# Side-chain recognition between a minibinder and a Vibrio TusC homolog

The target, the protein TusC homolog from Vibrio: MSQITFVFQTAPHATSSGREGIDALLATSALTDDISVVFLAEGVAHLLSGQDTRAIRTKNYSPMIKLFDLYDIENVYVCQQSLDDLGLNDAEMVIQAKPCTLQELTAMMRASKKIVHF

The starting design, a 92-residue minibinder: SKELTGKLEFRLYKDENGENRLELVLKDKNGEELIKLVYKTEGVSSEDDSYETEEVPLERFMKKASEIYKEHLGDQFEKIFEKARKKLEERQ

The predicted pose of the binder on its target:
């Protein structure tokens, strides 16, 4: 399966972890295609369209998520239960991640050689 | 001239303050560290201390980086990569 899985589990802009994770992911994608990306828990908010970051004086890194397609980052998944829990099933998203159950995501992560959390 | 190649290694550690760190280390085929990028991470779920990519042409990496990372990492990334390129050329 994938050798490296990047997991985004904290809310965007709540810490620097999310932005650093996107930077690390894009740097890695320049050198290998064996990557999976998982959004779960509060990390699913990274996918929301129209985030307004002007009031919190931080960079909006949502446009970098749109680059996933350009870099052939195809294995992008979102936890369906997290979307349900946060009421985001009808929200507009910047990309279409593949919805997965927690069980599917757990199996995928166990098949990865390395899992990095953000 | 010859095509420059490298591998990307992933390293995970806790620093002195207990913060989880991810190092991305670009190495040449002899294991010489050319570029080290350090990021904050919330943790890692793996028993292996490291993972290395397949060997890839560094020129392709620089091209992608220039096209995509310019606004975010562009000039700094290019400076780091140019330093690594010079080091590799001196060793050949």
């Amino acid at each position: 399966m994938s050798q490296i899985t990047f997991v985004f589990q904290t809310a965007p802009h709540a810490t620097s972890s999310g932005r650093e994770g996107i930077d690390a992911l894009l740097a890695t994608s320049a050198l290998t295609d064996d990557i999976s990306v998982v959004f779960l828990a509060e990390g699913v908010a990274h996918l929301l369209s129209g985030q307004d970051t002007r009031a919190i004086r931080t960079k909006n890194y949502s446009p970098m998520i749109k680059l996933f397609d350009l870099y052939d980052i195809e294995n992008v998944y979102v936890c369906q239960q997290s979307l349900d829990d946060l009421g985001l099933n009808d929200a507009e998203m910047v990309i279409q991640a593949k919805p997965c159950t927690l069980q599917e995501l757990t199996a995928m992560m166990r098949a990865s050689k390395k899992i990095v959390h953000f | 001239s010859k095509e420059l190649t490298g591998k990307l290694e992933f390293r995970l550690y806790k620093d002195e303050n207990g913060e989880n760190r991810l190092e991305l280390v670009l190495k040449d085929k002899n294991g010489e560290e050319l570029i080290k990028l350090v990021y904050k991470t919330e943790g890692v779920s793996s028993e292996d201390d490291s993972y290395e990519t397949e060997e890839v042409p560094l020129e392709r990496f620089m091209k992608k980086a220039s096209e995509i990372y310019k606004e975010h990492l562009g000039d700094q990334f290019e400076k780091i990569f140019e330093k690594a390129r010079k080091k590799l050329e001196e060793r050949q």

The site combines a helical face with a strand edge. On the target helix, acidic E20 and D23 lead into a largely nonpolar stretch of A24, A27, T28, A30 and L31, with Y71 nearby. The target's last strand, K114 to F118, offers backbone hydrogen bonds. The binder meets these surfaces with three strands, a long loop and a helix.

All structures and outcomes here are computed predictions, and no binding has been measured. Each variant is compared with its parent, the best design so far, and mutations always refer to the binder.

## 1. V38N, D49W, I68V

In the parent, V38 on strand 3 grazes target E20, loop residue D49 grazes target K114, and I68 on the helix rests against target Y71. The variant is a poorer predicted binder and is set aside. It has no reliable modelled placement, so contacts cannot explain the result. A shorter side chain at 68 or a weaker strand former at 38 could contribute.

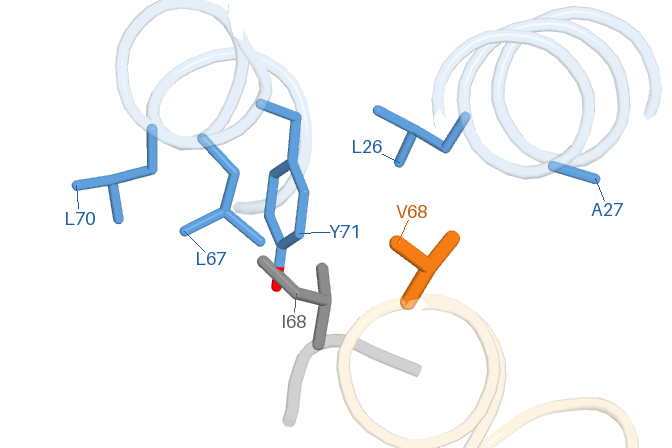
I68V beside target L26, A27, L67, L70 and Y71, with the old side chain gray, the new one orange and target residues blue. Here and below, any dashes link polar atoms that lie close in one sampled model; the text follows the consensus of the predictions, so the two can differ.

## 2. L8D, L12F

Both leucines lie on strand 1, L8 against target T28 and L31, and L12 against target K114. The pair is predicted to destabilize the complex and is dropped. No dependable binding mode emerges. A carboxylate beside target L31 may be costly to desolvate, or the ring at 12 may crowd its neighbors.

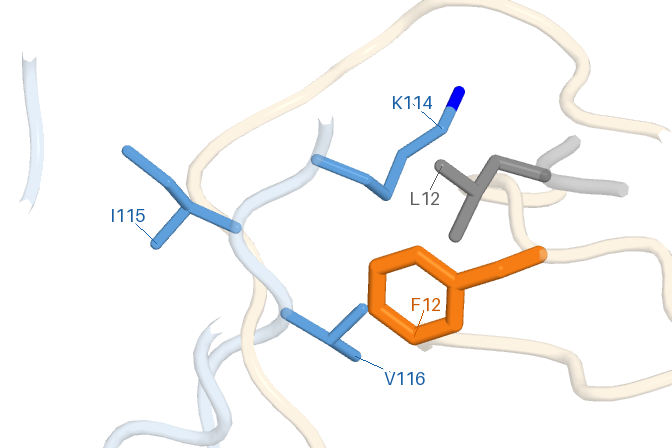
L12F, superimposed on the parent's pose, near target K114, I115 and V116.

## 3. F61V, A65L

On the binder helix, F61 covers target A30 and L31, while A65, one turn along, makes no lasting contact. Together the mutations are predicted to stabilize the complex, and the variant becomes the parent.

V61 still touches target L31, L65 reaches target A27 and A30, and binder L73 now meets target D23. Alanines leave room for a larger partner, so moving bulk along the binder helix probably improves the fit, although neither mutation is tested alone.

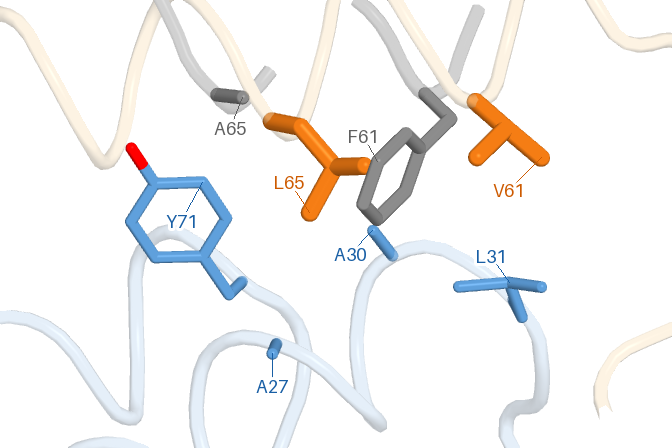
F61V and A65L with target A27, A30, L31 and Y71.

## 4. L24K, Y39M, E42V

L24 on strand 2 touches target A24, and Y39 on strand 3 lies across target E20, D23 and A24. Loop residue E42 contacts target T10, S17, H117 and F118, hydrogen bonding to S17 and, backbone to backbone, to H117. The result is a far poorer predicted binder, and the parent stays.

The variant cannot be placed with confidence. Plausibly the costs add up: lysine brings charge to a nonpolar patch, methionine gives up a flat ring, and valine cannot form a side-chain hydrogen bond.

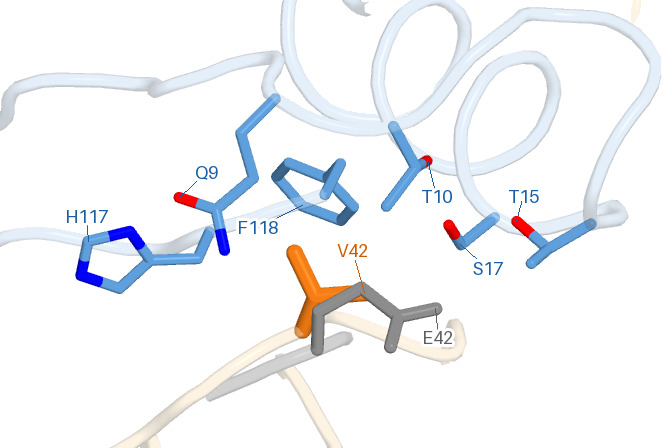
E42V, overlaid on the parent's pose, with target Q9, T10, T15, S17, H117 and F118.

## 5. L22A

L22, on strand 2, only brushes target A24, V116 and F118. Trimming it to alanine is predicted to destabilize the complex greatly, so leucine remains. No trustworthy pose results, and such light contacts hardly explain the loss. Leucine may fill space that supports the surrounding interface or the binder's own fold.

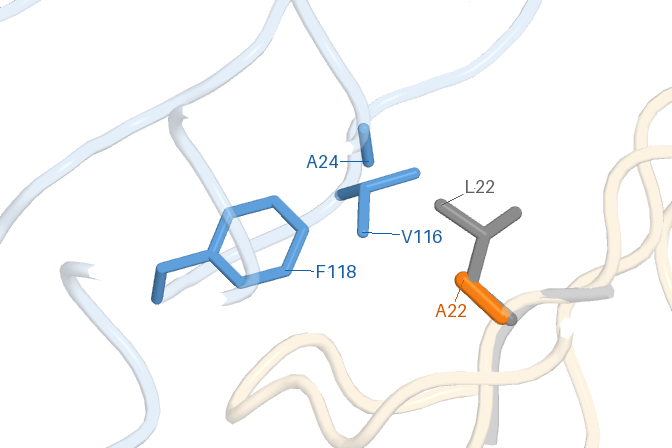
L22A, superimposed on the parent's pose, near target A24, V116 and F118.

## 6. F10H, Y51L

F10 on strand 1 sits against target I4 and T28. Loop residue Y51 touches target Q3, I4 and K114 and hydrogen bonds to Q3. Predicted binding is about unchanged, and the parent is kept.

H10 preserves both contacts and adds a hydrogen bond to target T28, while L51 loses target I4 and the bond to Q3. Binder K64 also gains a bond to the backbone of target S29. Gains and losses may cancel.

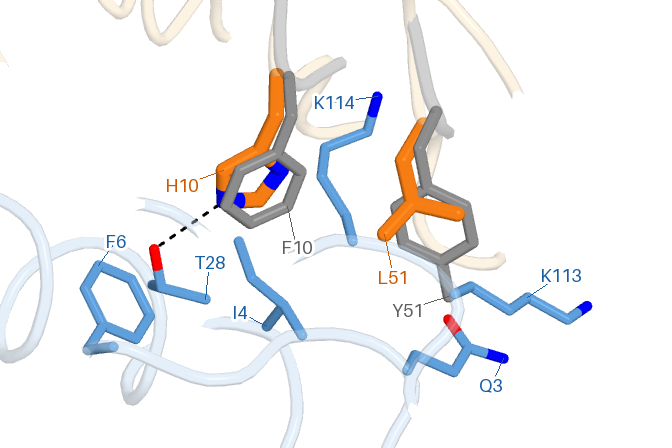
Y51L and F10H among target Q3, I4, F6, T28, K113 and K114.

## 7. Y39F, S50V, Q76R

Y39 spans target E20, D23 and A24. In the loops, S50 skims target K114 and Q76 has no persistent partner. This variant is a better predicted binder, and all three mutations are carried forward.

R76 forms salt bridges with target E20 and D23. F39 keeps only target D23 and A24, V50 stays peripheral, and binder L24 loses target A24. Pairing a positive charge with the acidic patch is the likeliest benefit, though this variant does not isolate it.

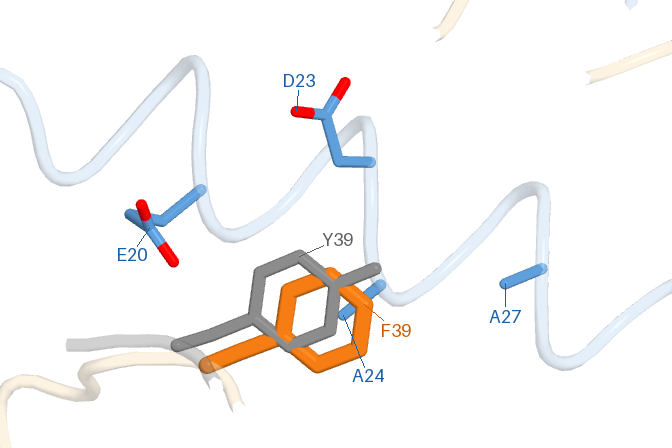
Y39F facing target E20, D23, A24 and A27.

## 8. S45V, S46W

In the long loop, S45 touches target I115 and pairs with its backbone, while S46 contacts and hydrogen bonds to target K114. Replacing both is predicted to destabilize the complex, so the serines stay.

V45 preserves the interactions with target I115. W46 lies against target K114 and V116 but lacks the hydrogen bond. The added nonpolar surface may not repay that loss, or the loop may accommodate bulk poorly.

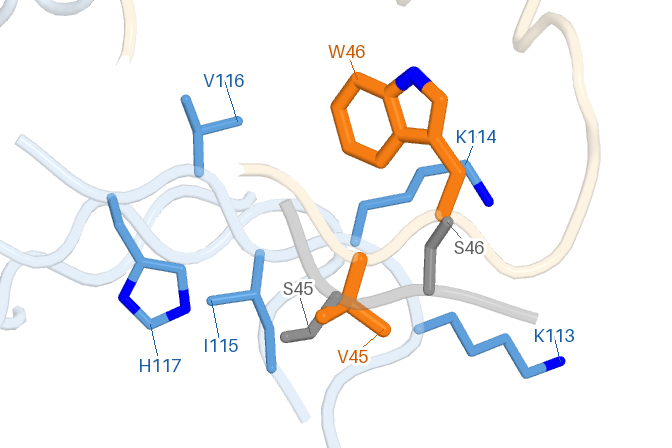
S45V and S46W along target K113 to H117.

## 9. K40F, R76K

K40 on strand 3 touches target E20 and bonds to it through the binder backbone, while R76 bridges target E20 and D23. The mutations yield a poorer predicted binder and are discarded.

F40 retains both interactions, but K76 scarcely reaches target E20 and forms neither salt bridge. This suggests that charge alone is insufficient at 76: arginine's longer reach and broad guanidinium group are better suited to spanning two carboxylates. A cost from K40F remains possible.

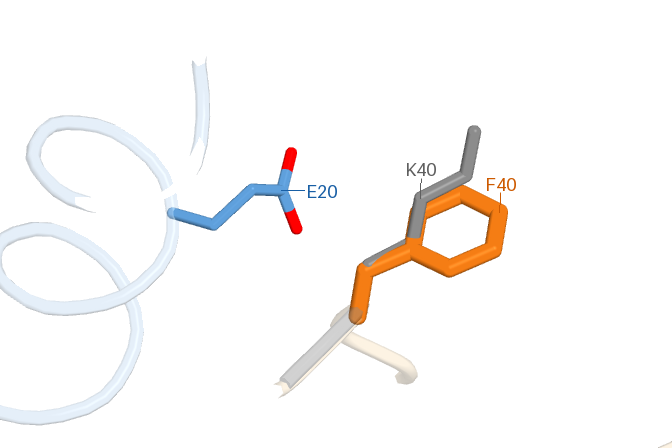
K40F next to target E20.

## 10. T41I

T41, at the start of the long loop, nestles against target V116 and F118. Isoleucine here is predicted to destabilize the complex and is not adopted.

I41 has the same partners, but binder E42 loses its packing against target H117, and binder S46 its bond to target K114. Binder K64 gains a bond to the backbone of target S29. The larger side chain probably disturbs the loop's seating along the target strand.

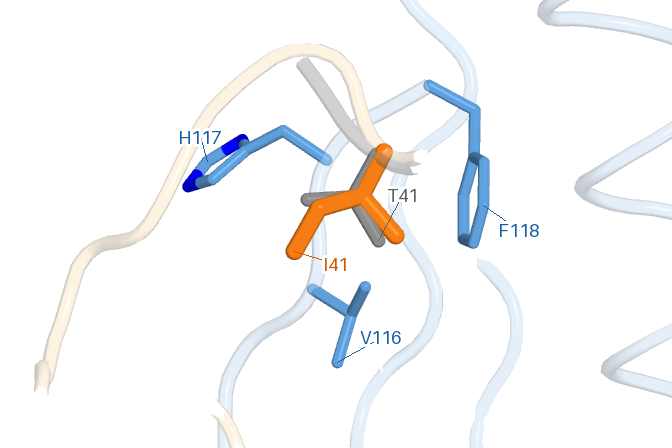
T41I with target V116, H117 and F118.

## 11. F10L, F39Y

F10 contacts target I4 and T28, and F39 contacts target D23 and A24. The variant is a poorer predicted binder, leaving the parent in place.

L10 reaches only target I4. Y39 adds target E20, but binder R76 loses its bridge to that residue and binder L73 leaves target D23. Either the reduced packing or the broken ion pair could be responsible.

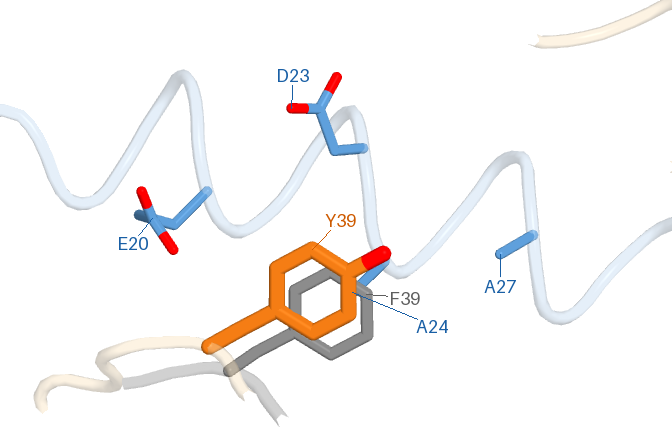
F39Y beside target E20, D23, A24 and A27.

## 12. D48A, V50F

In the long loop, D48 hydrogen bonds through its backbone to target K114, which V50 only grazes. These mutations are predicted to destabilize the complex, and neither is kept.

A48 retains the bond, F50 remains marginal, and binder T41 gains a bond to the backbone of target H117, so the contacts offer no explanation. Removing a negative charge near target K114 is one possible cost.

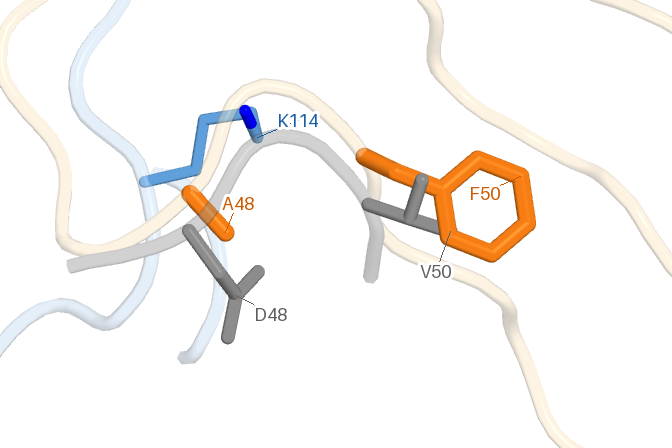
D48A and V50F near target K114.

## 13. L8G

In the current parent, L8 on strand 1 leans on target L31. Glycine at this position is predicted to stabilize the complex, giving a new parent.

G8 itself hardly meets target L31, but binder F10 and L24 both gain contact with it, and binder T41 bonds to the backbone of target H117. Removing the side chain apparently lets its neighbors settle closer. A residue can touch the target and still obstruct a better arrangement.

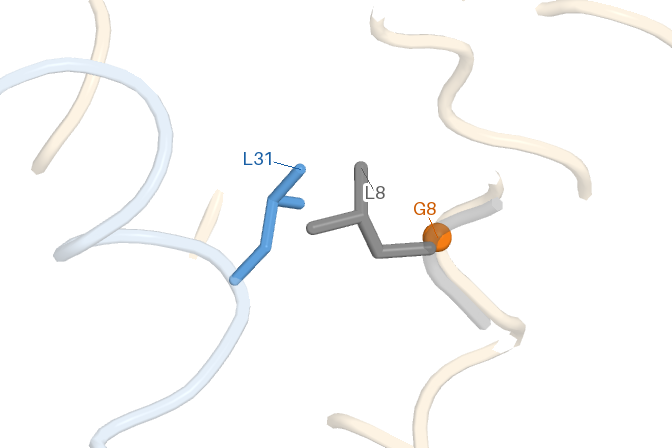
L8G opposite target L31.

## 14. G43L

Loop residue G43 makes a backbone-to-backbone hydrogen bond with target H117. With leucine, the predicted stability of the complex is much the same, and glycine is retained.

L43 trades that bond for packing against target H117. Binder S45 loses its hold on target I115, while binder Y51 gains target K113. New packing seems to offset the lost backbone pairing.

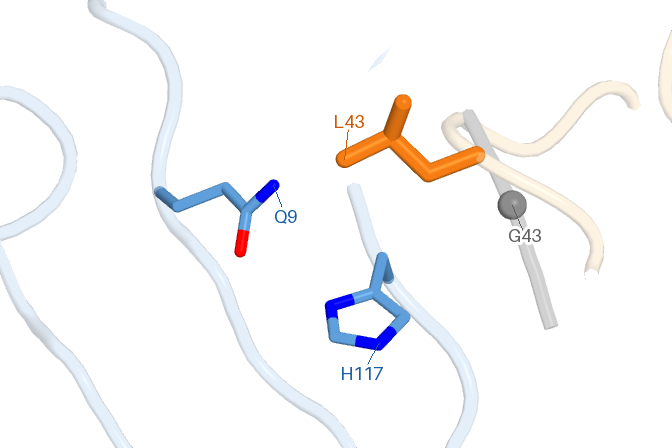
G43L with target Q9 and H117.

## 15. L24R, D49G, Y51R

L24 now lies against target A27, T28 and L31. D49 forms a salt bridge with target K114, and Y51 touches target S2 and K114. The combination makes a poorer predicted binder and goes no further.

R24 keeps only target L31, and neither G49 nor R51 holds a steady contact. Binder F10 loses target T28 and L31 while gaining K114, and binder E52 picks up target S2 and K114. Charge on the nonpolar face and the lost loop contacts may both matter.

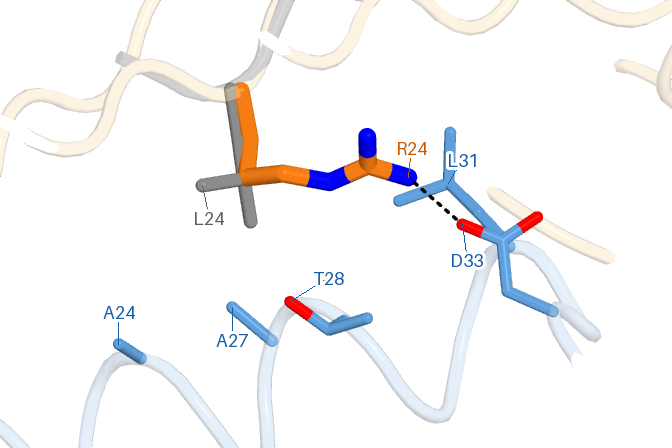
L24R among target A24, A27, T28, L31 and D33.

## 16. L65K

L65, on the binder helix, covers target A27 and A30. Lysine is predicted to destabilize the complex, so the parent stands.

K65 has no lasting contact, and binder T53 loses target L31. New polar links, from binder R60 to target D33 and binder K64 to the backbone of target Y71, evidently do not compensate. Alanine methyl groups offer a charge no partner, which supports a nonpolar role for position 65.

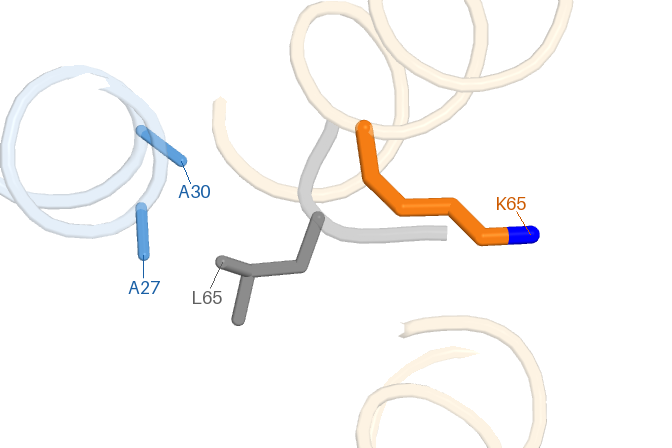
L65K facing target A27 and A30.

## 17. F10V, L22E

F10 contacts target I4, T28 and L31, while L22 lightly touches target F6, A24 and V116. The variant is a comparable predicted binder and does not replace the parent.

V10 keeps only target I4, but E22 rests against target F6 and hydrogen bonds to target T28. Among other shifts, binder Y51 bonds to target T32 and binder L24 loses target L31. Unlike alanine in variant 5, glutamate may be long enough to fill position 22, with a polar partner easing the cost of its charge.

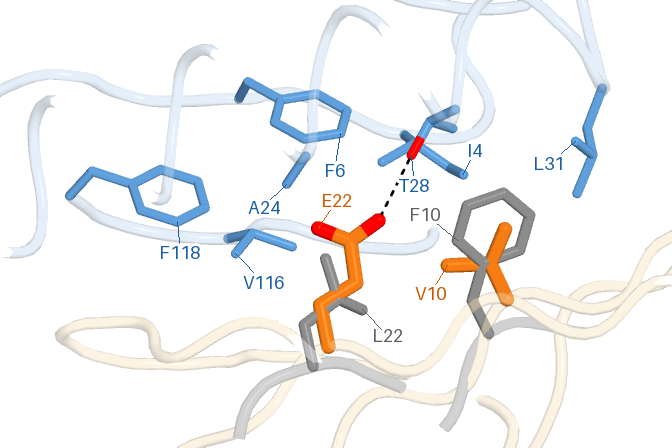
F10V and L22E with target I4, F6, A24, T28, L31, V116 and F118.

## 18. F39Y, V50S

F39 sits on target D23 and A24, and V50 has no steady contact. Restoring both starting residues is predicted to stabilize the complex, and both changes are kept.

Y39 adds target E20 and S50 skims target K114. Binder L73 gains target L26, while binder T41 loses its bond to target H117. F39Y also appears in the less favorable variant 11, so its effect may depend on positions 8 and 10, or the gain may come from a polar serine in the loop.

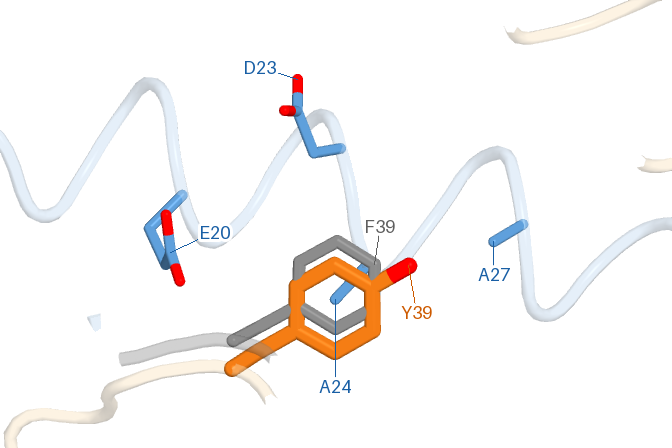
F39Y against target E20, D23, A24 and A27.

## The resulting design

Variant 18 is the best overall and a far better predicted binder than the start, from which it differs by L8G, F61V, A65L and Q76R. Its interface is modelled with confidence.

Its sequence: SKELTGKGEFRLYKDENGENRLELVLKDKNGEELIKLVYKTEGVSSEDDSYETEEVPLERVMKKLSEIYKEHLGDRFEKIFEKARKKLEERQ

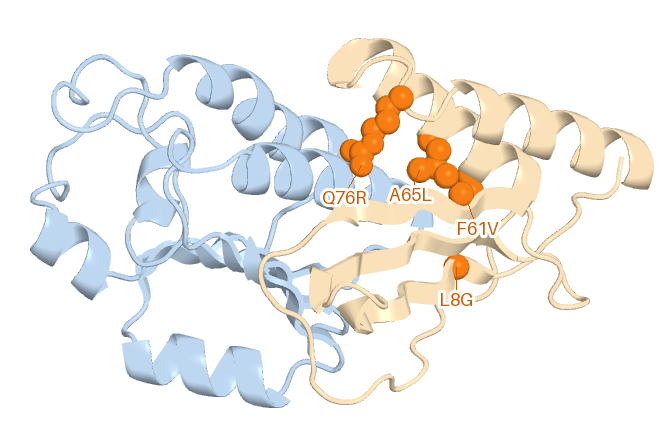
The whole final complex, with the target pale blue, the binder pale orange and side chains that differ from the start as orange spheres.

## What this target wants from a binder

The predictions favor well-fitted nonpolar cover over target A27, T28, A30 and L31, supplied by binder F10, L24, V61 and L65, with glycine at 8 apparently leaving room. Every variant with a charge at 8, 24 or 65 fares worse, although only L65K is tested alone. Binder position 22 seems to need bulk, since alanine is very costly while glutamate is tolerated alongside F10V.

At target E20 and D23, the favored arrangement is an arginine at binder position 76, bridging both acids, and an aromatic ring at 39. Lysine at 76 does not reproduce those bridges.

Along the target's last strand, the predictions favor threonine at binder position 41, backbone bonds from binder E42 and G43 to target H117, and a hydrogen bond from E42 to target S17. Extra hydrophobic bulk in this loop is best avoided, as it is neutral at 43 and accompanies poorer predicted binding in the variants carrying I41, V45 with W46, or F50.